Client: The target is the bacterial molybdopterin synthase sulfur carrier subunit: MIVIKYFASLKAIADKDEETVDIEKPITMDQLSDIISKSTPSMGEILREKKVMISVNQEMASAETIIRDGDEVAFLPPFSGGTK

The starting design is a minibinder of 94 residues: SLREERARRAQEYLKRVAVNIITNARAGKVEGYDAEKFREMASFLSLDSLESIRDWYESILAWILADVPESNFPGVLEVHNTFMDIIEAAIAAH

Structure prediction before any mutation:
Amino acid sequence: MIVIKYFASLKAIADKDEETVDIEKPITMDQLSDIISKSTPSMGEILREKKVMISVNQEMASAETIIRDGDEVAFLPPFSGGTK
Amino acid sequence: SLREERARRAQEYLKRVAVNIITNARAGKVEGYDAEKFREMASFLSLDSLESIRDWYESILAWILADVPESNFPGVLEVHNTFMDIIEAAIAAH
Repeated sequence: MIVIKYFASLKAIADKDEETVDIEKPITMDQLSDIISKSTPSMGEILREKKVMISVNQEMASAETIIRDGDEVAFLPPFSGGTK
Repeated sequence: SLREERARRAQEYLKRVAVNIITNARAGKVEGYDAEKFREMASFLSLDSLESIRDWYESILAWILADVPESNFPGVLEVHNTFMDIIEAAIAAH
């Protein structure tokens, strides 16, 4: 079982603070996104468009990160600042 | 260029520190970070980048604090204030 935590404004978009997902084997970030899109449809477009910062166990994650049983996944608003 | 790459790595570092602070605060944890390394990395960023990080962090702070157990508030506030102090000092140095 993994824990998904929604931070800041994403709590309002997801209409929940967190949820759990049962997995039988390690999954990719894309597979997680598919699962979340079904359980929390409001997050589907945000995840597909990559308008989210994602951490796994308090460390920054990428699209290639593998998520394992017992992991904590956090979704945060994207860091939109930068050079300009 | 070397300057652009250094700035990019510094921005990634600051984002990682911010995410770590935010996710730990909701869990009721108070974990610090290397303030000297943070100051060094912040010194590599442009004014626009620093202001964007400050504005982003401020925009989510109230949400984060609402999730923190009251018994943990002093420690969480200290870590967040130190983060902001370093960012503001780097801004002022421009």

Where do they meet?

Consultant: The site spans target strand residues, including Phe7, Met53 and Leu76, loop residues such as Gln58, Met60 and Phe79, and Lys11 on a helix. The binder faces it with helices 1 and 3. Every structure and effect here comes from a computer model's assessment of the interface, not from measurement.

Client: The first step is Thr23Val, in binder helix 1, where threonine rests against the target's Phe7 and Gln58. What happens?

Consultant: Predicted affinity increases, making this the best design so far. Valine keeps both contacts, and binder Val19 gains one with target Leu76. Replacing a hydroxyl with a methyl preserves the branched shape and probably suits the neighboring aromatic ring better.

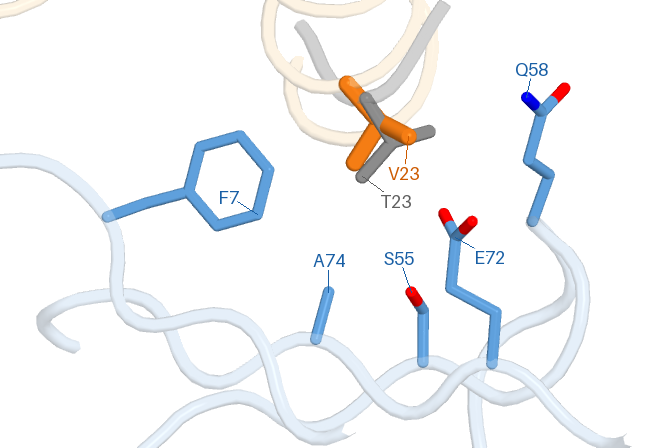
Thr23Val near target Phe7 and Gln58, with the old side chain gray, the new one orange and target residues blue. Each close-up shows one of several predicted models, with close polar atoms joined by dashes; the discussion ignores those that don't recur across predictions.

Client: With Val23 carried forward, what about Trp56Asp? This helix 3 tryptophan touches target Met53, Pro78 and Phe79, and hydrogen-bonds to the backbone of Pro77 and Pro78.

Consultant: The calculation strongly disfavors it, and no reliable bound arrangement emerges. Aspartate likely leaves much of that nonpolar surface uncovered while placing a charge beside it.

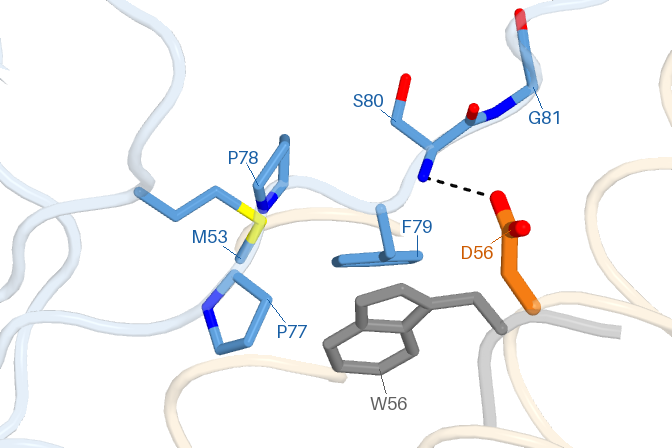
Trp56Asp beside target Met53, Pro77, Pro78 and Phe79.

Client: Arg16, in binder helix 1, lies against target Met60. How does Arg16Trp fare?

Consultant: Predicted affinity decreases sharply. The model cannot place this binder with confidence, so there are no new contacts to read. Perhaps the broad, rigid ring does not fit where arginine's flexible chain does.

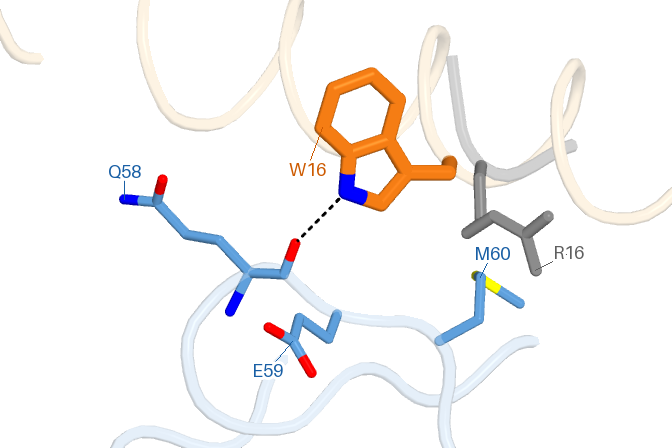
Arg16Trp with target Gln58, Glu59 and Met60.

Client: And Ile53Asn, in helix 3, where isoleucine contacts target Phe79?

Consultant: That substitution is expected to hurt. Asparagine only grazes Phe79, and a polar amide is presumably a poorer partner for the ring. Among other shifts, binder Arg26 loses its salt bridge to target Glu18, and binder Ile60 loses contact with target Ala8.

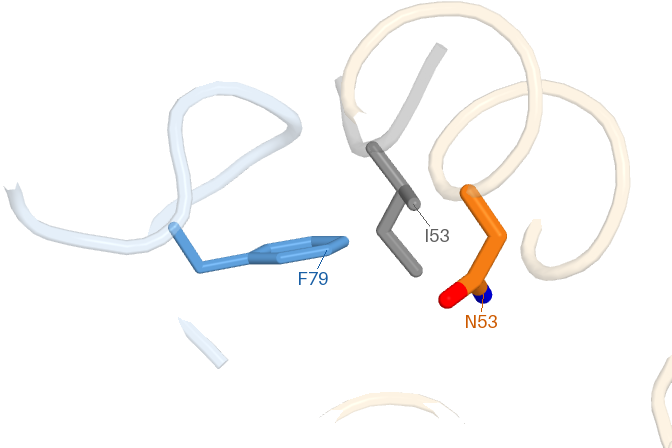
Ile53Asn next to target Phe79.

Client: Binder Arg26, in helix 1, touches the target's Lys5 and Phe7, hydrogen-bonds to the backbone of its Tyr6 and Asp17, and pairs with its Glu18. What does Arg26Leu do?

Consultant: It is heavily disfavored by the calculation, which finds no convincing complex. Leucine's side chain can neither donate hydrogen bonds nor form a salt bridge, so the binder probably loses a polar anchor.

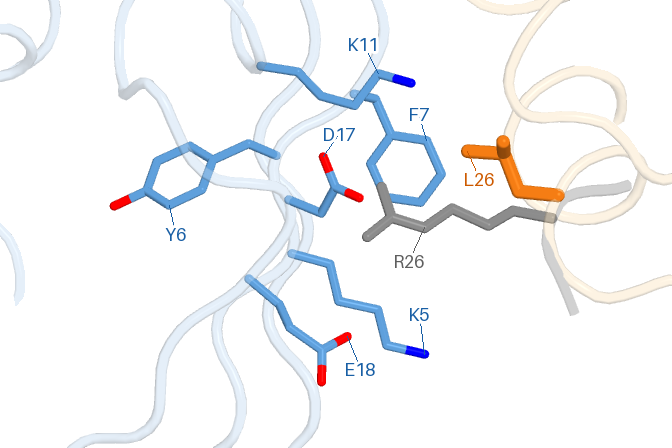
Arg26Leu overlaid on the earlier design's pose, near target Tyr6, Phe7, Asp17 and Glu18.

Client: Suppose the same arginine, with that network of contacts, is replaced through Arg26Tyr.

Consultant: Predicted affinity decreases. Tyrosine lies against target Phe7, but the backbone hydrogen bonds and salt bridge are gone. Binder Val19 also loses target Leu76, while binder Ile60 trades target Ala8 for Pro77. Aromatic contact apparently cannot make up for arginine's polar interactions.

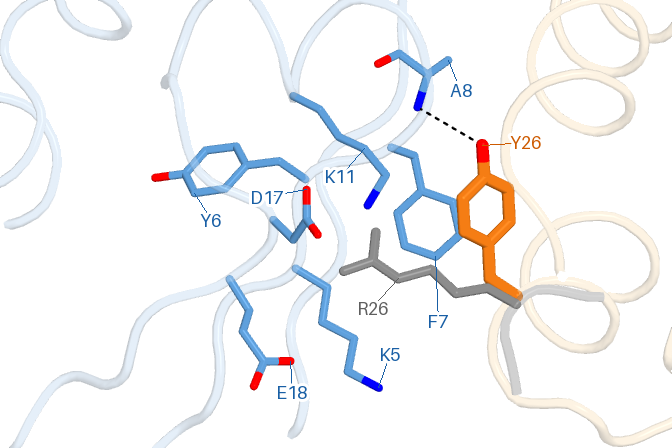
Arg26Tyr among target Tyr6, Phe7, Asp17 and Glu18.

Client: What about Trp56Phe, at the tryptophan that meets target Met53 and the stretch from Pro77 to Phe79?

Consultant: This step is expected to hurt badly, and the binder's placement becomes uncertain. Phenylalanine is smaller and lacks the ring NH, which suggests that being aromatic is not enough here.

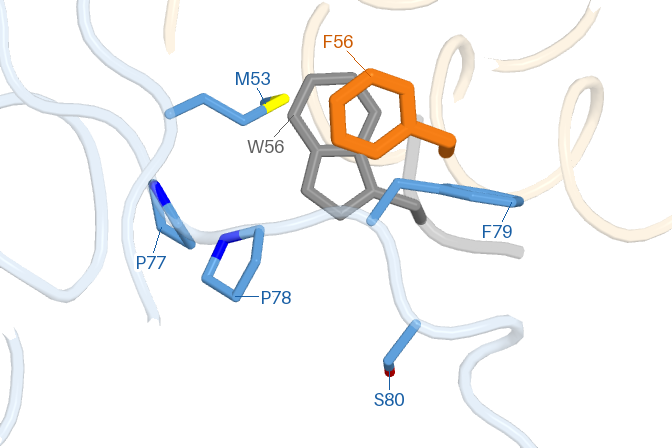
Trp56Phe with target Met53, Pro77, Pro78 and Phe79.

Client: Back in helix 1, binder Val23 touches target Phe7 and Gln58. How does Val23Met compare?

Consultant: There is a large decrease in predicted affinity, with no dependable picture of the complex. Methionine is nonpolar too, but its longer, unbranched chain may not fit the space that valine occupies.

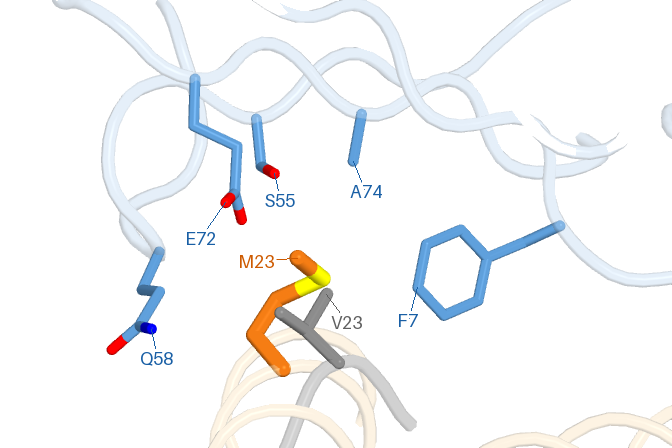
Val23Met near target Phe7, Ser55, Gln58 and Ala74.

Client: Asp67, in binder helix 3, forms a salt bridge with target Lys11. What follows from Asp67Pro?

Consultant: It is strongly disfavored, and the calculation settles on no clear binding mode. Proline removes the charge and tends to disrupt helices; either could be responsible.

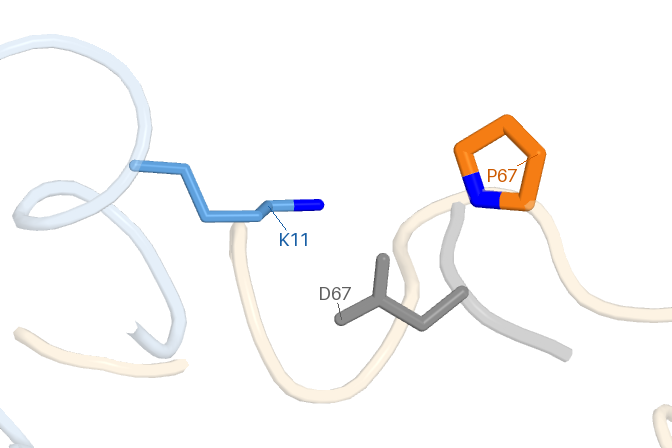
Asp67Pro superimposed on the earlier design's pose, beside target Lys11.

Client: And Asp67Gly, at that same partner of target Lys11?

Consultant: Predicted affinity again decreases steeply, without a trustworthy complex. Both substitutions remove the acid, which points to the salt bridge. Glycine also destabilizes helices, however, so charge and backbone effects remain entangled.

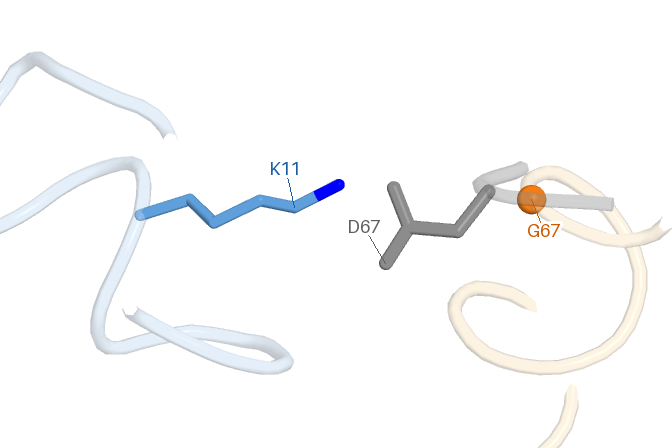
Asp67Gly overlaid on the earlier design's pose, with target Lys11.

Client: What does Val23Trp do at the valine lying against target Phe7 and Gln58?

Consultant: It is expected to hurt greatly, and the model cannot say where the binder sits. Taken with methionine, this suggests a tight space that accepts only a compact side chain.

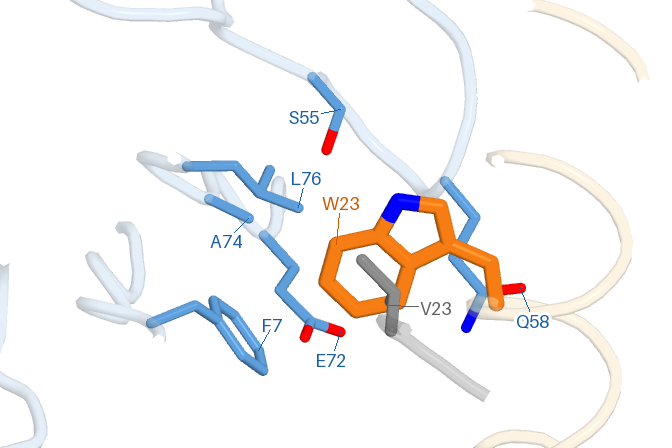
Val23Trp among target Phe7, Gln58, Ala74 and Leu76.

Client: How about Arg26Ile, replacing the arginine that reaches the target's Phe7, Glu18 and nearby backbone?

Consultant: The calculation disfavors it by a wide margin and offers no reliable arrangement. Leucine, tyrosine and isoleucine all fall short, so arginine's combination of reach, charge and hydrogen bonding is probably what matters.

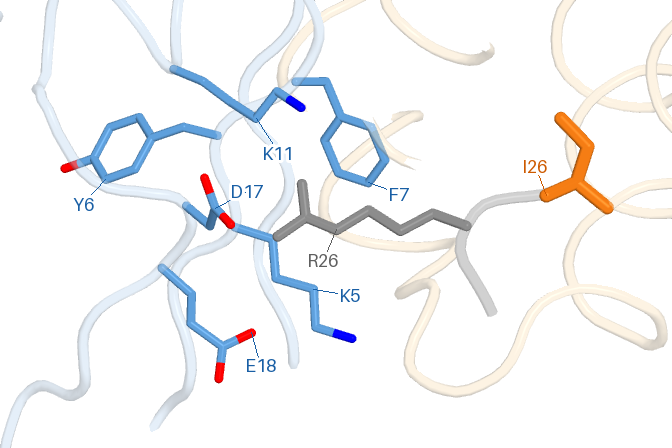
Arg26Ile placed on the earlier design's pose, near target Tyr6, Phe7, Asp17 and Glu18.

Client: Binder Ile22, in helix 1, nestles against target Phe7 and Leu76. What is the result of Ile22Tyr?

Consultant: Predicted affinity decreases greatly, and the bound geometry is unresolved. Tyrosine may crowd this nonpolar patch or bury its hydroxyl without a partner.

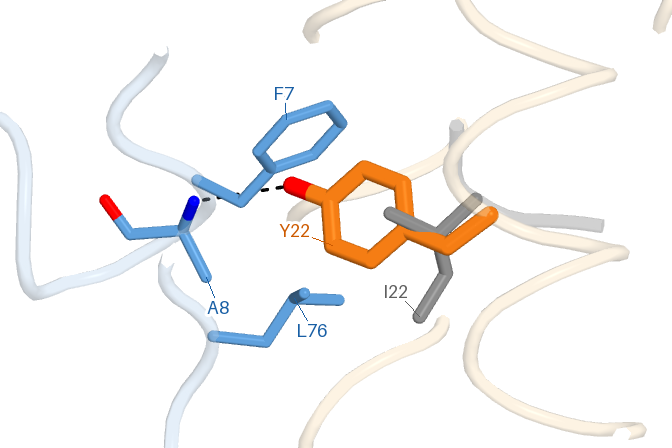
Ile22Tyr beside target Phe7, Ala8 and Leu76.

Client: What about Arg16Leu, at the helix 1 arginine that contacts target Met60?

Consultant: This is favored by the calculation and joins Val23 in the best design so far. Leucine keeps the Met60 contact. Elsewhere, binder Arg26 shifts its packing from target Lys5 to Asp17, and binder Val19 loses target Met53. A medium-sized aliphatic group plausibly suits methionine, without arginine's charge or tryptophan's bulk.

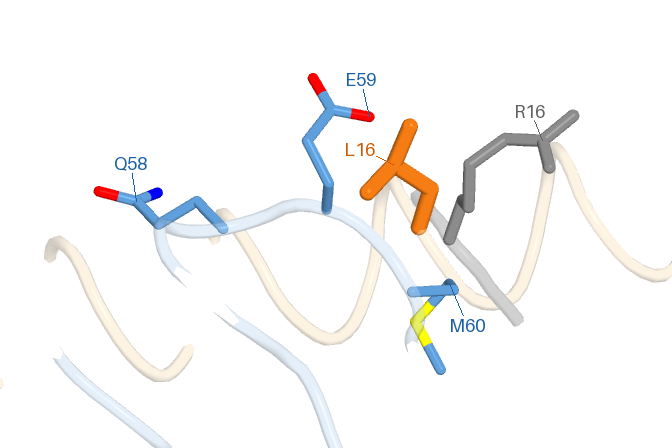
Arg16Leu with target Gln58, Glu59 and Met60.

Client: In that design, binder Asn20 on helix 1 hydrogen-bonds to target Gln58. How does Asn20Ser fare?

Consultant: It is expected to hurt considerably. Serine hardly reaches Gln58, and binder Val19 loses contact with target Met60. Although serine can form hydrogen bonds, it seems too short to make this one.

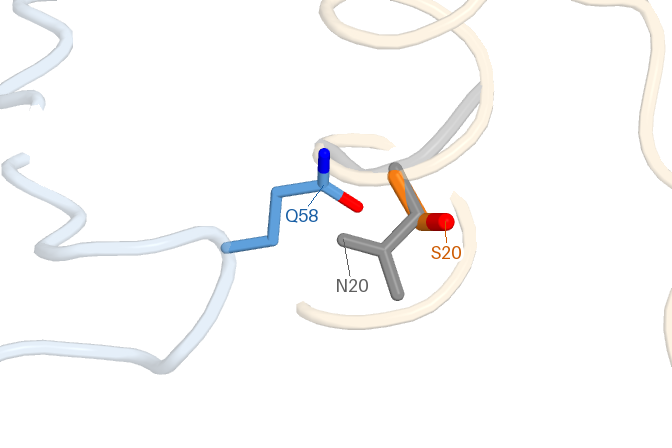
Asn20Ser next to target Gln58.

Client: Ser52, in binder helix 3, only brushes target Ser80. What does Ser52Thr do?

Consultant: Predicted affinity increases substantially, so Thr52 is kept in the best design so far. Threonine itself makes no consistent target contact. Binder Ala18 now meets target Phe79, and binder Asn20 gains packing and a backbone hydrogen bond with target Gln58. Meanwhile, binder Val23 loses Gln58, and binder Arg26 loses its packing against target Asp17 and its salt bridge to Glu18. The binder may sit a little differently, but these contacts do not clearly explain the gain.

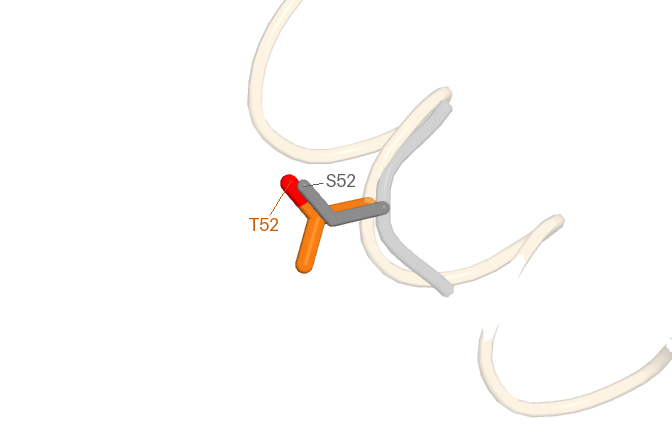
Ser52Thr, with the old binder superimposed on the new pose and no target residue near enough to draw.

Client: Binder Trp56 now rests against just Phe79 of the target. What happens with Trp56Glu?

Consultant: The calculation strongly disfavors it. Glutamate still touches Phe79, but a narrow, charged side chain is probably a poor replacement for a broad ring. Keeping a contact need not preserve its value.

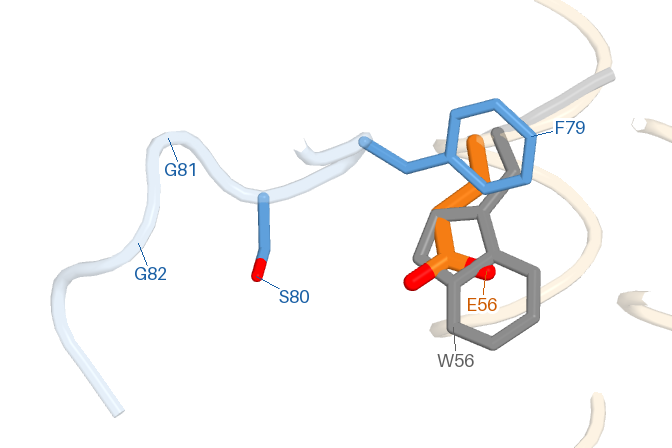
Trp56Glu near target Phe79, Ser80 and Gly81.

Client: Which design comes out best overall?

Consultant: The one carrying Arg16Leu/Thr23Val/Ser52Thr. It is strongly favored over the start, and its interface is predicted with confidence. Its sequence is: SLREERARRAQEYLKLVAVNIIVNARAGKVEGYDAEKFREMASFLSLDSLETIRDWYESILAWILADVPESNFPGVLEVHNTFMDIIEAAIAAH

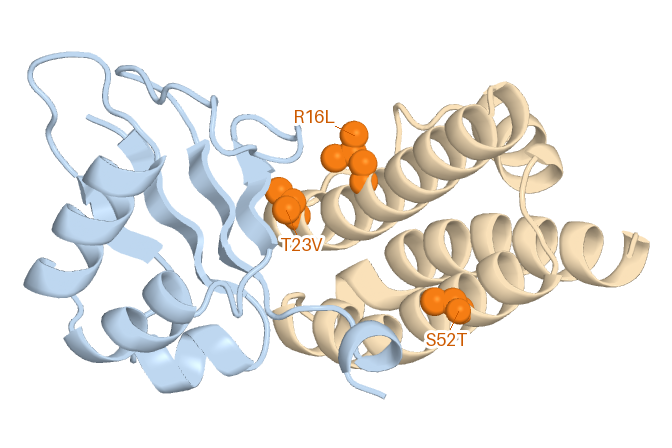
The whole final complex, with the target pale blue, the binder pale orange and side chains that differ from the start as orange spheres.

Client: So what does this target want from a binder?

Consultant: The predictions favor closely fitted nonpolar contacts, supported by a few polar anchors. On binder helix 1, that means leucine at 16 against target Met60, isoleucine at 22 against target Phe7 and Leu76, and a compact valine at 23 beside Phe7. Binder Val19 also touches target Met53, Met60, Leu76 and Phe79, though no substitution tests it.

On binder helix 3, they favor tryptophan at 56 against target Phe79, isoleucine over asparagine at 53, and threonine at 52 for reasons that remain unclear. Binder Ile60 and Trp63, both untested, help cover Phe79.

The preferred polar residues on the binder are Asn20 for target Gln58, Arg26 for the target backbone at Tyr6 and Asp17, and Asp67 for target Lys11. Since the best design lacks the salt bridge to target Glu18, the backbone hydrogen bonds may be Arg26's more important contribution.

The predictions argue against large aromatics at binder positions 16, 22 and 23, methionine at 23, a shorter side chain at 20, uncharged replacements at 26, an acid or a smaller ring at 56, and proline or glycine at 67.